The starting design is a 71-residue helical minibinder set against a PilZ domain protein from Aneurinibacillus. Its structures and all effects on binding are a prediction model's plausible guesses, and none has been measured.

Target sequence: MQYKRQEGFRLAFPDGLAGTFRILRLEEKNVNSREGDALIHDISPKGAKFSTALDLPLYRGELEVSLHFTLYHEPFDIRGILKWQQEKMGRQVYGMTFLADSYRESELLSELKEYHKEHRQGDK

Starting design: DEREVLRRLDRHFRREARRRGDEALYRRLQRLREEAARAYRAGRRRGESAEDILTILILDISLGGFAATLQ

The two are predicted to dock like this:
């Protein structure tokens, strides 16, 4: 994974990128929930930070979700494990690490770079 | 038992609706009480613990219903 070495590439969304999430699994149990609304705060080639109103039970064990979003033209639907949780203003913020076998990291990185290029005003 | 799980669900969603300022969340629980009871009984027949079933019910109801739990 050559792009794993491009450290620091993280695309932030100051106003949030609208997406959805679905709970797939809690430990060994399949959940396969409905989609919930997600507001994505940043995306890197290996993970994302998003928020939702839902307080997910990370204290019960490993929680696998899928995150759905469109950066440019193609939708991404990436599976990941929630790693941490933080409450802010009545909402819940989650850090998520993507599962390597659920997506093509190089395709995500390419789309992130193109998105960044078209939205360079955020660099100021 | 079933009655205890339903009481815990009620307490949870009443608290969450108040915390979030979202009374529709509590109304959703009320609409889904019978489905929650059925899902609890089904999970117990599969040998699942009451605590695990409660956790899954909270997730399903929070996200708008039982489509995932009736599969």
């Amino acid at each position: 994974m050559q792009y794993k070495r491009q450290e620091g590439f993280r695309l932030a969304f100051p106003d949030g990128l609208a997406g959805t999430f679905r709970i797939l699994r809690l430990e060994e149990k399949n959940v396969n929930s409905r989609e919930g609304d997600a507001l994505i705060h940043d995306i890197s080639p290996k993970g994302a930070k998003f928020s939702t109103a839902l307080d997910l039970p990370l204290y019960r064990g490993e929680l696998e979700v899928s995150l759905h979003f469109t950066l440019y033209h193609e939708p991404f639907d990436i599976r990941g494990i929630l790693k941490w949780q933080q409450e802010k203003m009545g909402r819940q913020v989650y850090g998520m690490t993507f599962l390597a076998d659920s997506y093509r990291e190089s395709e995500l990185l390419s789309e992130l770079k193109e998105y960044h290029k078209e939205h360079r005003q955020g660099d100021k | 038992d079933e009655r205890e799980v339903l009481r815990r669900l009620d307490r949870h969603f009443r608290r969450e609706a108040r915390r979030r300022g979202d009374e529709a969340l509590y109304r959703r629980l009320q609409r889904l009480r019978e489905e929650a009871a059925r899902a609890y009984r089904a999970g117990r027949r599969r040998g699942e613990s009451a605590e695990d079933i409660l956790t899954i019910l909270i997730l399903d109801i929070s996200l708008g219903g039982f489509a995932a739990t009736l599969q």

The binder rests mainly on its third helix and the following loop. Its Leu59, Ser62 and Leu63 cover a nonpolar patch formed by target Ile23, Leu54 and Pro57, while its Glu51, Asp52 and Thr55 meet a basic patch at target Lys29 and Arg60. From the first helix, binder Arg19 reaches target Glu87 and Gly90.

## Design 1

Do glutamate in place of Asp60 and leucine in place of Ile61 give the binder a gain in affinity?

Yes, predicted affinity improves. Binder Asp60 only grazes target Val31 and Ser33, whereas Glu60 lies against target Val31 and Asn32 and hydrogen-bonds to the latter's backbone. The longer reach probably helps, since position 61 makes no lasting contact, though neither substitution is tested alone. Both carry forward into the running best.

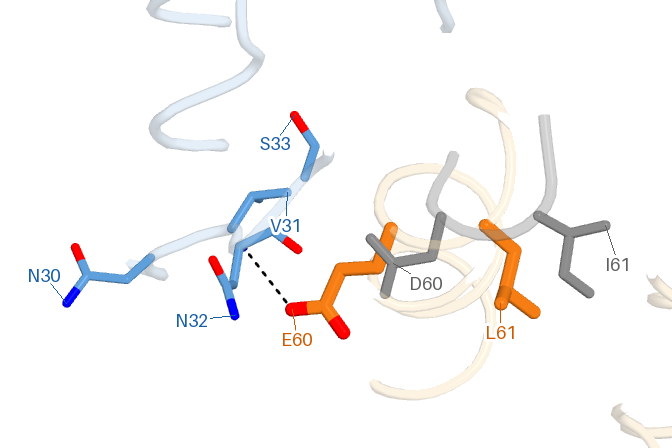
Glutamate in place of Asp60 and leucine in place of Ile61 (old side chains gray, new orange), with target Val31, Asn32 and Ser33 (blue). Each close-up shows one of several predicted models, with close polar atoms joined by dashes; the text goes by what most predictions agree on, which may be fewer bonds.

## Design 2

With aspartate in place of Glu60, isoleucine in place of Leu61 and phenylalanine in place of Leu63, where does the design stand against the running best?

Far behind in predicted binding, with no reliable placement. It undoes the previous substitutions and replaces a leucine nestled among target Phe21, Arg34, Gly36 and Leu54. A rigid ring may fit poorly there, but the reversals could share the blame.

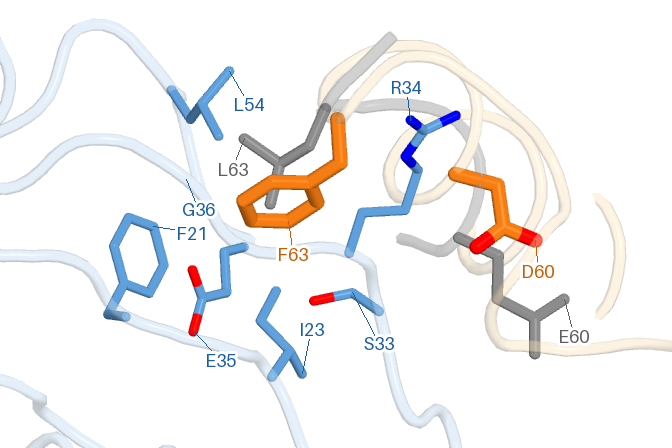
Phenylalanine in place of Leu63 and aspartate in place of Glu60, with target Phe21, Arg34 and Leu54.

## Design 3

Do asparagine in place of Asp52, aspartate in place of Thr55 and threonine in place of Ile56 make a stronger binder than the running best?

No, it is predicted to be much weaker, and its position is uncertain. Binder Asp52 had formed a salt bridge with target Lys29, Ile56 had leaned on that lysine, and Thr55 had hydrogen-bonded to target Arg60. Disturbing charge pairing and packing together may loosen this patch.

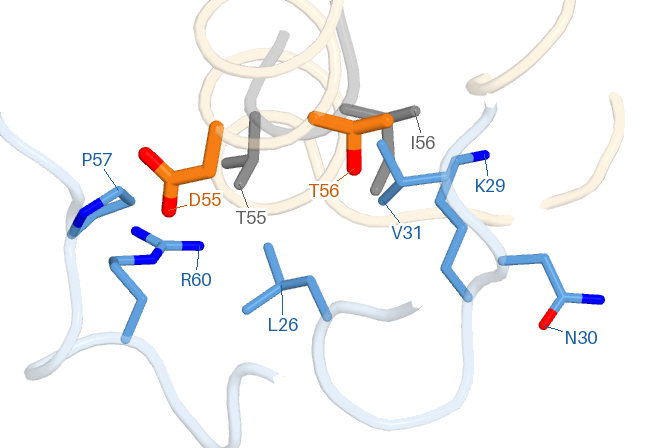
Aspartate in place of Thr55 and threonine in place of Ile56, with target Lys29 and Arg60.

## Design 4

Is binding stronger or weaker with asparagine in place of Arg19, valine in place of Leu63 and valine in place of Ala67?

Weaker, by prediction, with no dependable pose. Asparagine may be too short for arginine's hydrogen bonds to the backbone of target Ala53 and Gly90. Likewise, binder Val63 may underfill leucine's site, while Val67 may crowd target Asn32 through Arg34, where alanine fits.

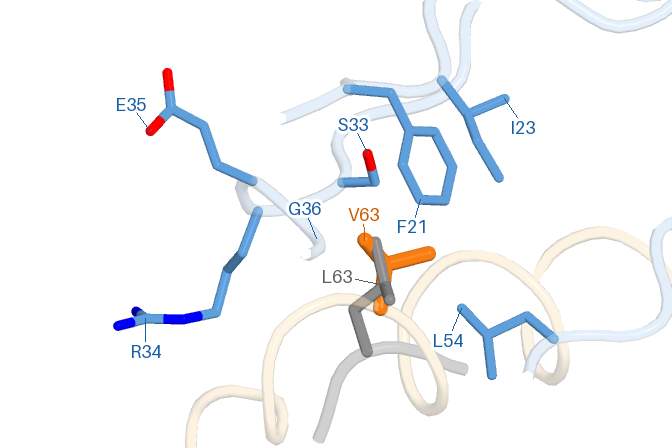
Valine in place of Leu63, with target Phe21, Gly36 and Leu54.

## Design 5

Do methionine in place of Asp52, lysine in place of Glu60 and asparagine in place of Thr69 raise affinity?

No, computed affinity falls, and the binder sits differently. Its residue 52 leaves target Lys29 for Phe21, Ile23, Ser33 and Leu54. Its residue 60 trades target Val31 and Asn32 for Pro57 and a salt bridge with Asp55, while its residue 69 stays unengaged. These chemically sensible pairings apparently cannot replace the former fit.

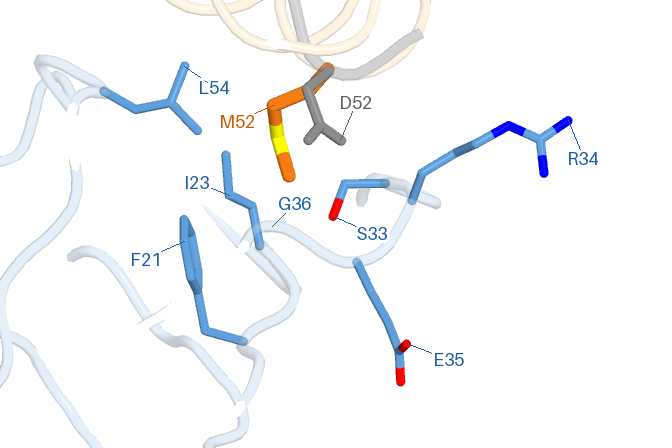
Methionine in place of Asp52, with the old binder overlaid on the new pose beside target Phe21, Ile23 and Leu54.

## Design 6

Where do histidine in place of Leu32 and serines in place of Asp52 and Glu60 leave the design relative to the running best?

Far behind in modelled binding, without a trustworthy pose. Binder Leu32 has no regular target partner, so the likelier cause is that small, neutral serines cannot reproduce the salt bridge to target Lys29 or the reach to target Asn32.

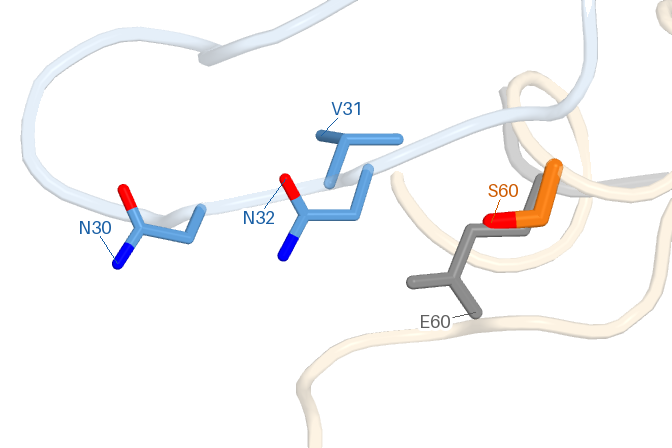
Serine in place of Glu60, with target Val31 and Asn32.

## Design 7

Is the binder stronger with leucine in place of Arg19, phenylalanine in place of Glu60 and leucine in place of Ala67?

No, it is expected to be far weaker, and no clear pose emerges. Nonpolar side chains cannot supply the hydrogen bonds that binder Arg19 and Glu60 make to the target backbone. Leucine may also be too bulky beside target Ser33.

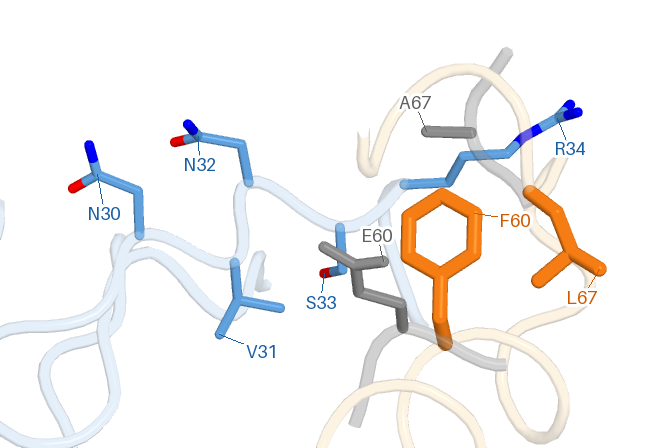
Phenylalanine in place of Glu60 and leucine in place of Ala67, with target Val31 through Arg34.

## Design 8

Do glycine in place of Ile56 and leucine in place of Ser62 strengthen or weaken binding?

They greatly weaken predicted binding, leaving the placement unresolved. Glycine removes the side chain resting on target Lys29 and tends to destabilize helices. Leucine may overcrowd the spot where serine meets target Leu54.

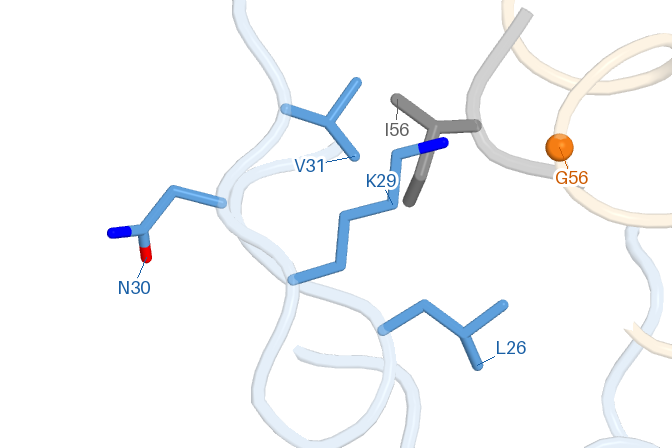
Glycine in place of Ile56, with target Leu26, Lys29 and Val31.

## Design 9

Is affinity gained with aspartate in place of Glu16, glutamate in place of Thr55 and methionine in place of Ile56?

No, modelled affinity drops sharply, and the pose is doubtful. Binder position 16, previously near target Asp55, remains negative. Glutamate might seem a natural partner for target Arg60, but it and methionine may be too long and flexible to replace the compact side chains against target Arg60 and Lys29.

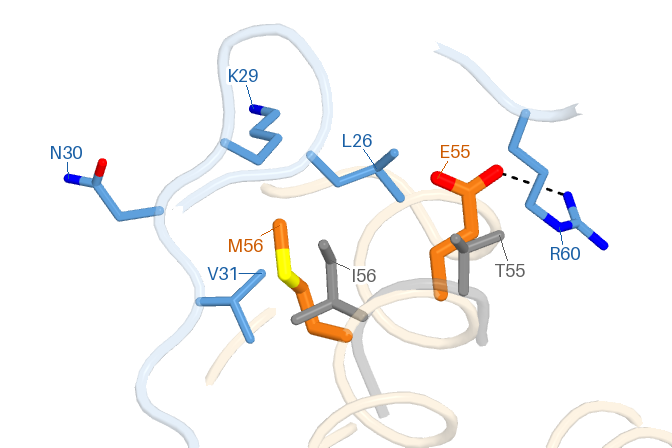
Methionine in place of Ile56 and glutamate in place of Thr55, with target Lys29 and Arg60.

## Design 10

How does a design with tyrosine in place of Arg20 and alanine in place of Leu59 compare with the running best?

It is predicted to trail far behind and cannot be placed reliably. Binder Arg20 had touched target Ala53, and binder Leu59 had covered target Leu26, Val31 and Pro57. Alanine probably leaves a gap over that nonpolar surface, though tyrosine may also contribute.

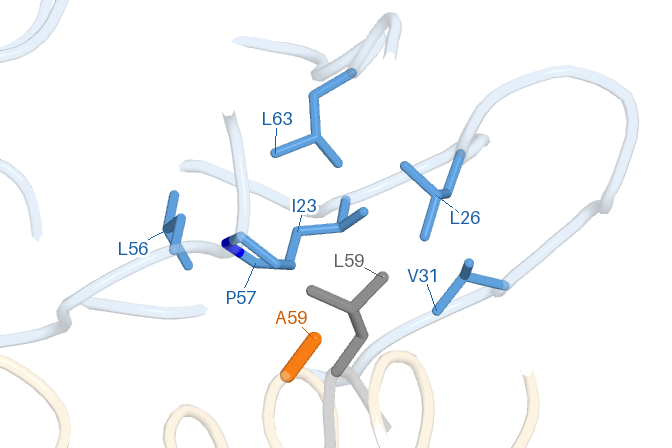
Alanine in place of Leu59, with target Leu26, Val31 and Pro57.

## Design 11

Do asparagine in place of Glu60, serine in place of Gly64 and leucine in place of Ala67 yield a stronger binder?

No, the prediction is a much weaker one with no settled position. Asparagine may fall short of target Asn32. Serine and leucine both enlarge small loop residues beside target Arg34, possibly preventing a close approach.

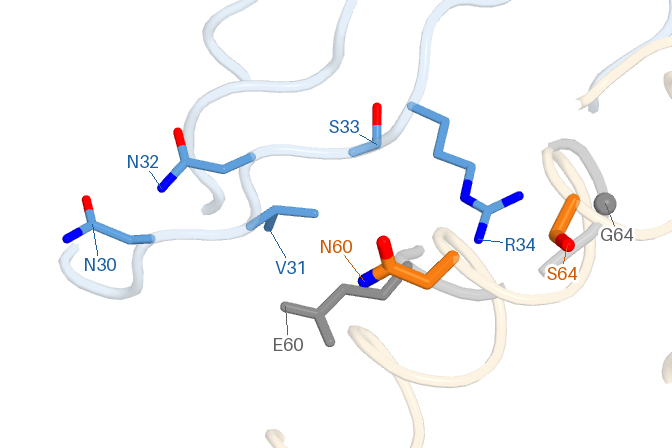
Asparagine in place of Glu60 and serine in place of Gly64, with target Asn32 and Arg34.

## Design 12

Is the design a stronger or weaker binder with glutamate in place of Arg3, alanine in place of Arg31 and isoleucine in place of Thr55?

Stronger, by prediction. Binder residue 55 exchanges its hydrogen bond and packing with target Arg60 for contact with target Leu26, a suitably nonpolar neighbor. That may explain the gain, although the other substitutions, which lack steady contacts, could help by reducing positive charge. All three carry forward.

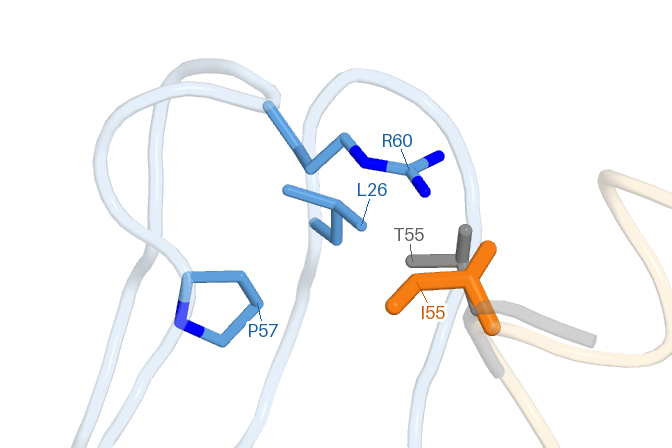
Isoleucine in place of Thr55, with target Leu26, Pro57 and Arg60.

## Design 13

Do phenylalanine in place of Leu29, aspartate in place of Leu32 and alanine in place of Gly43 increase affinity?

Yes, computed affinity rises greatly, and all three carry forward. None of these second-helix positions consistently touches the target before or after, so their contacts do not explain the gain. Elsewhere, the backbone of binder Gly65 gains a hydrogen bond to target Arg34. A steadier fold is one possibility, since alanine favors helices more than glycine does.

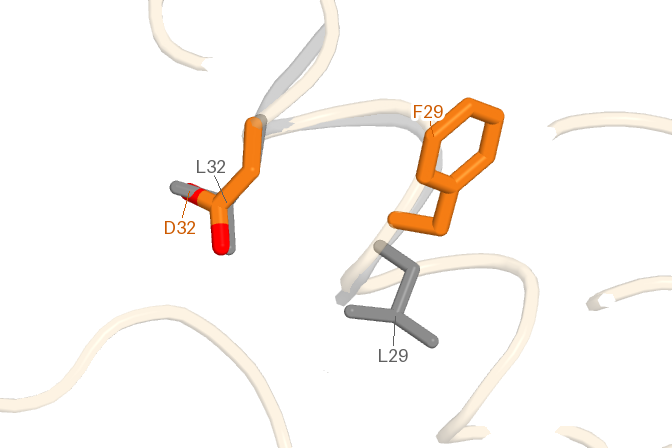
Phenylalanine in place of Leu29 and aspartate in place of Leu32, with no target residue near enough to draw.

## Design 14

With histidine in place of Glu16, proline in place of Leu63 and serine in place of Ala67, where does binding stand?

Far behind the running best, as modelled. Proline keeps target Leu54 and adds Ser33, but loses Phe21, Ile23, Arg34 and Gly36. Serine gives up alanine's packing, and histidine merely brushes target Leu54. Hydrogen bonds from binder Arg19, Gly64 and Gly65 also vanish, perhaps because proline reshapes the loop. New contacts, including a salt bridge from binder Asp32 to target Arg34, do not compensate.

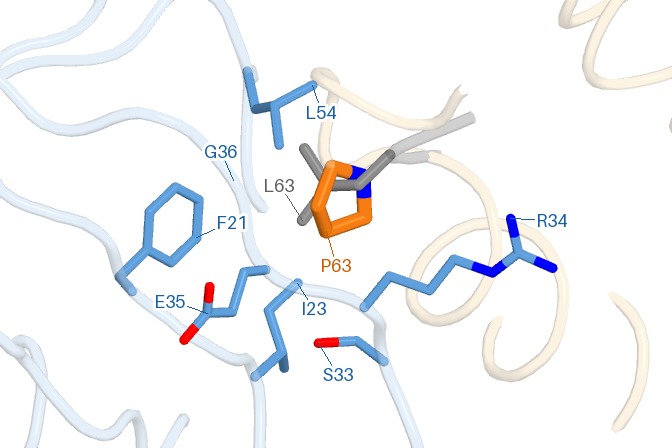
Proline in place of Leu63, with target Phe21, Ser33 and Leu54.

## Design 15

Is binding stronger with arginine in place of Glu16, leucine in place of Asp52 and threonine in place of Glu60?

No, it is expected to be far weaker, with no convincing pose. Binder Glu16 had no stable contact to lose. Leucine removes a negative charge beside target Lys29, and threonine probably lacks glutamate's reach to target Asn32.

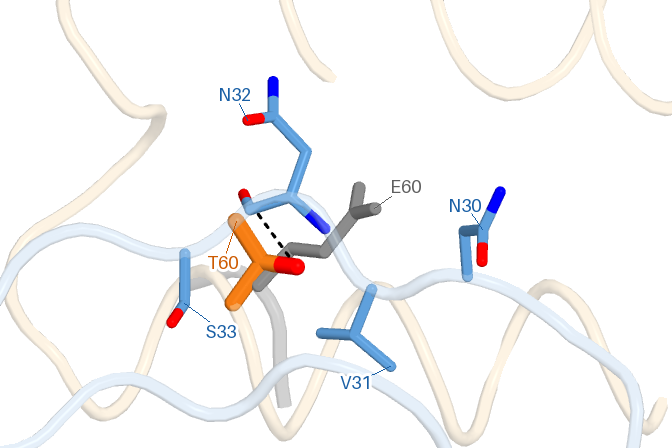
Threonine in place of Glu60, with target Val31 and Asn32.

## Design 16

Do valine in place of Phe66 and leucine in place of Thr69 make a stronger or weaker binder?

A weaker one, by prediction. Binder residue 66 keeps its backbone hydrogen bond to target Arg34, while residue 69 loses a faint touch on target Asn32. Although binder Ile56 gains target Val31, binder Ala67 loses its hold on target Asn32 through Arg34, suggesting that the loop shifts.

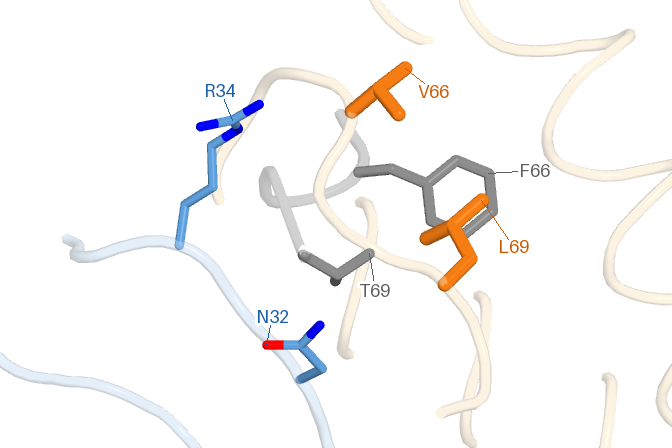
Valine in place of Phe66 and leucine in place of Thr69, with target Asn32 and Arg34.

## What the target wants

Design 13 is the best overall, predicted to bind far better than the start. It combines the substitutions of designs 1, 12 and 13.

Final design: DEEEVLRRLDRHFRREARRRGDEALYRRFQADREEAARAYRAARRRGESAEDILIILILELSLGGFAATLQ

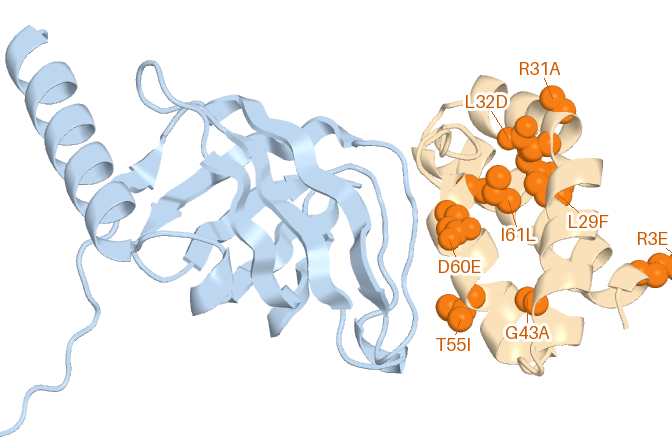
The final complex, with the target pale blue, the binder pale orange and side chains that differ from the start as orange spheres.

The predictions favor a nonpolar center, with binder Leu59 on target Ile23, Leu26, Val31 and Pro57, and binder Leu63 among target Phe21, Ile23 and Leu54. Around it, they favor binder Asp52 and Ile56 against target Lys29, binder Ile55 near target Leu26 or, in the final complex, Arg60, and a glutamate at 60 to reach the backbone of target Asn32. Binder Arg19 and Arg20 add support at target Ala53.

They also favor small side chains at binder positions 62, 64 and 67, and a loop whose backbone at 64 through 66 hydrogen-bonds to target Arg34. Positions outside the interface deserve attention too. Because the substitutions come in groups, individual preferences remain inferences, but the predictions argue against shrinking binder Leu59, replacing its Asp52, Ile56, Glu60 or Leu63, or crowding or kinking that loop.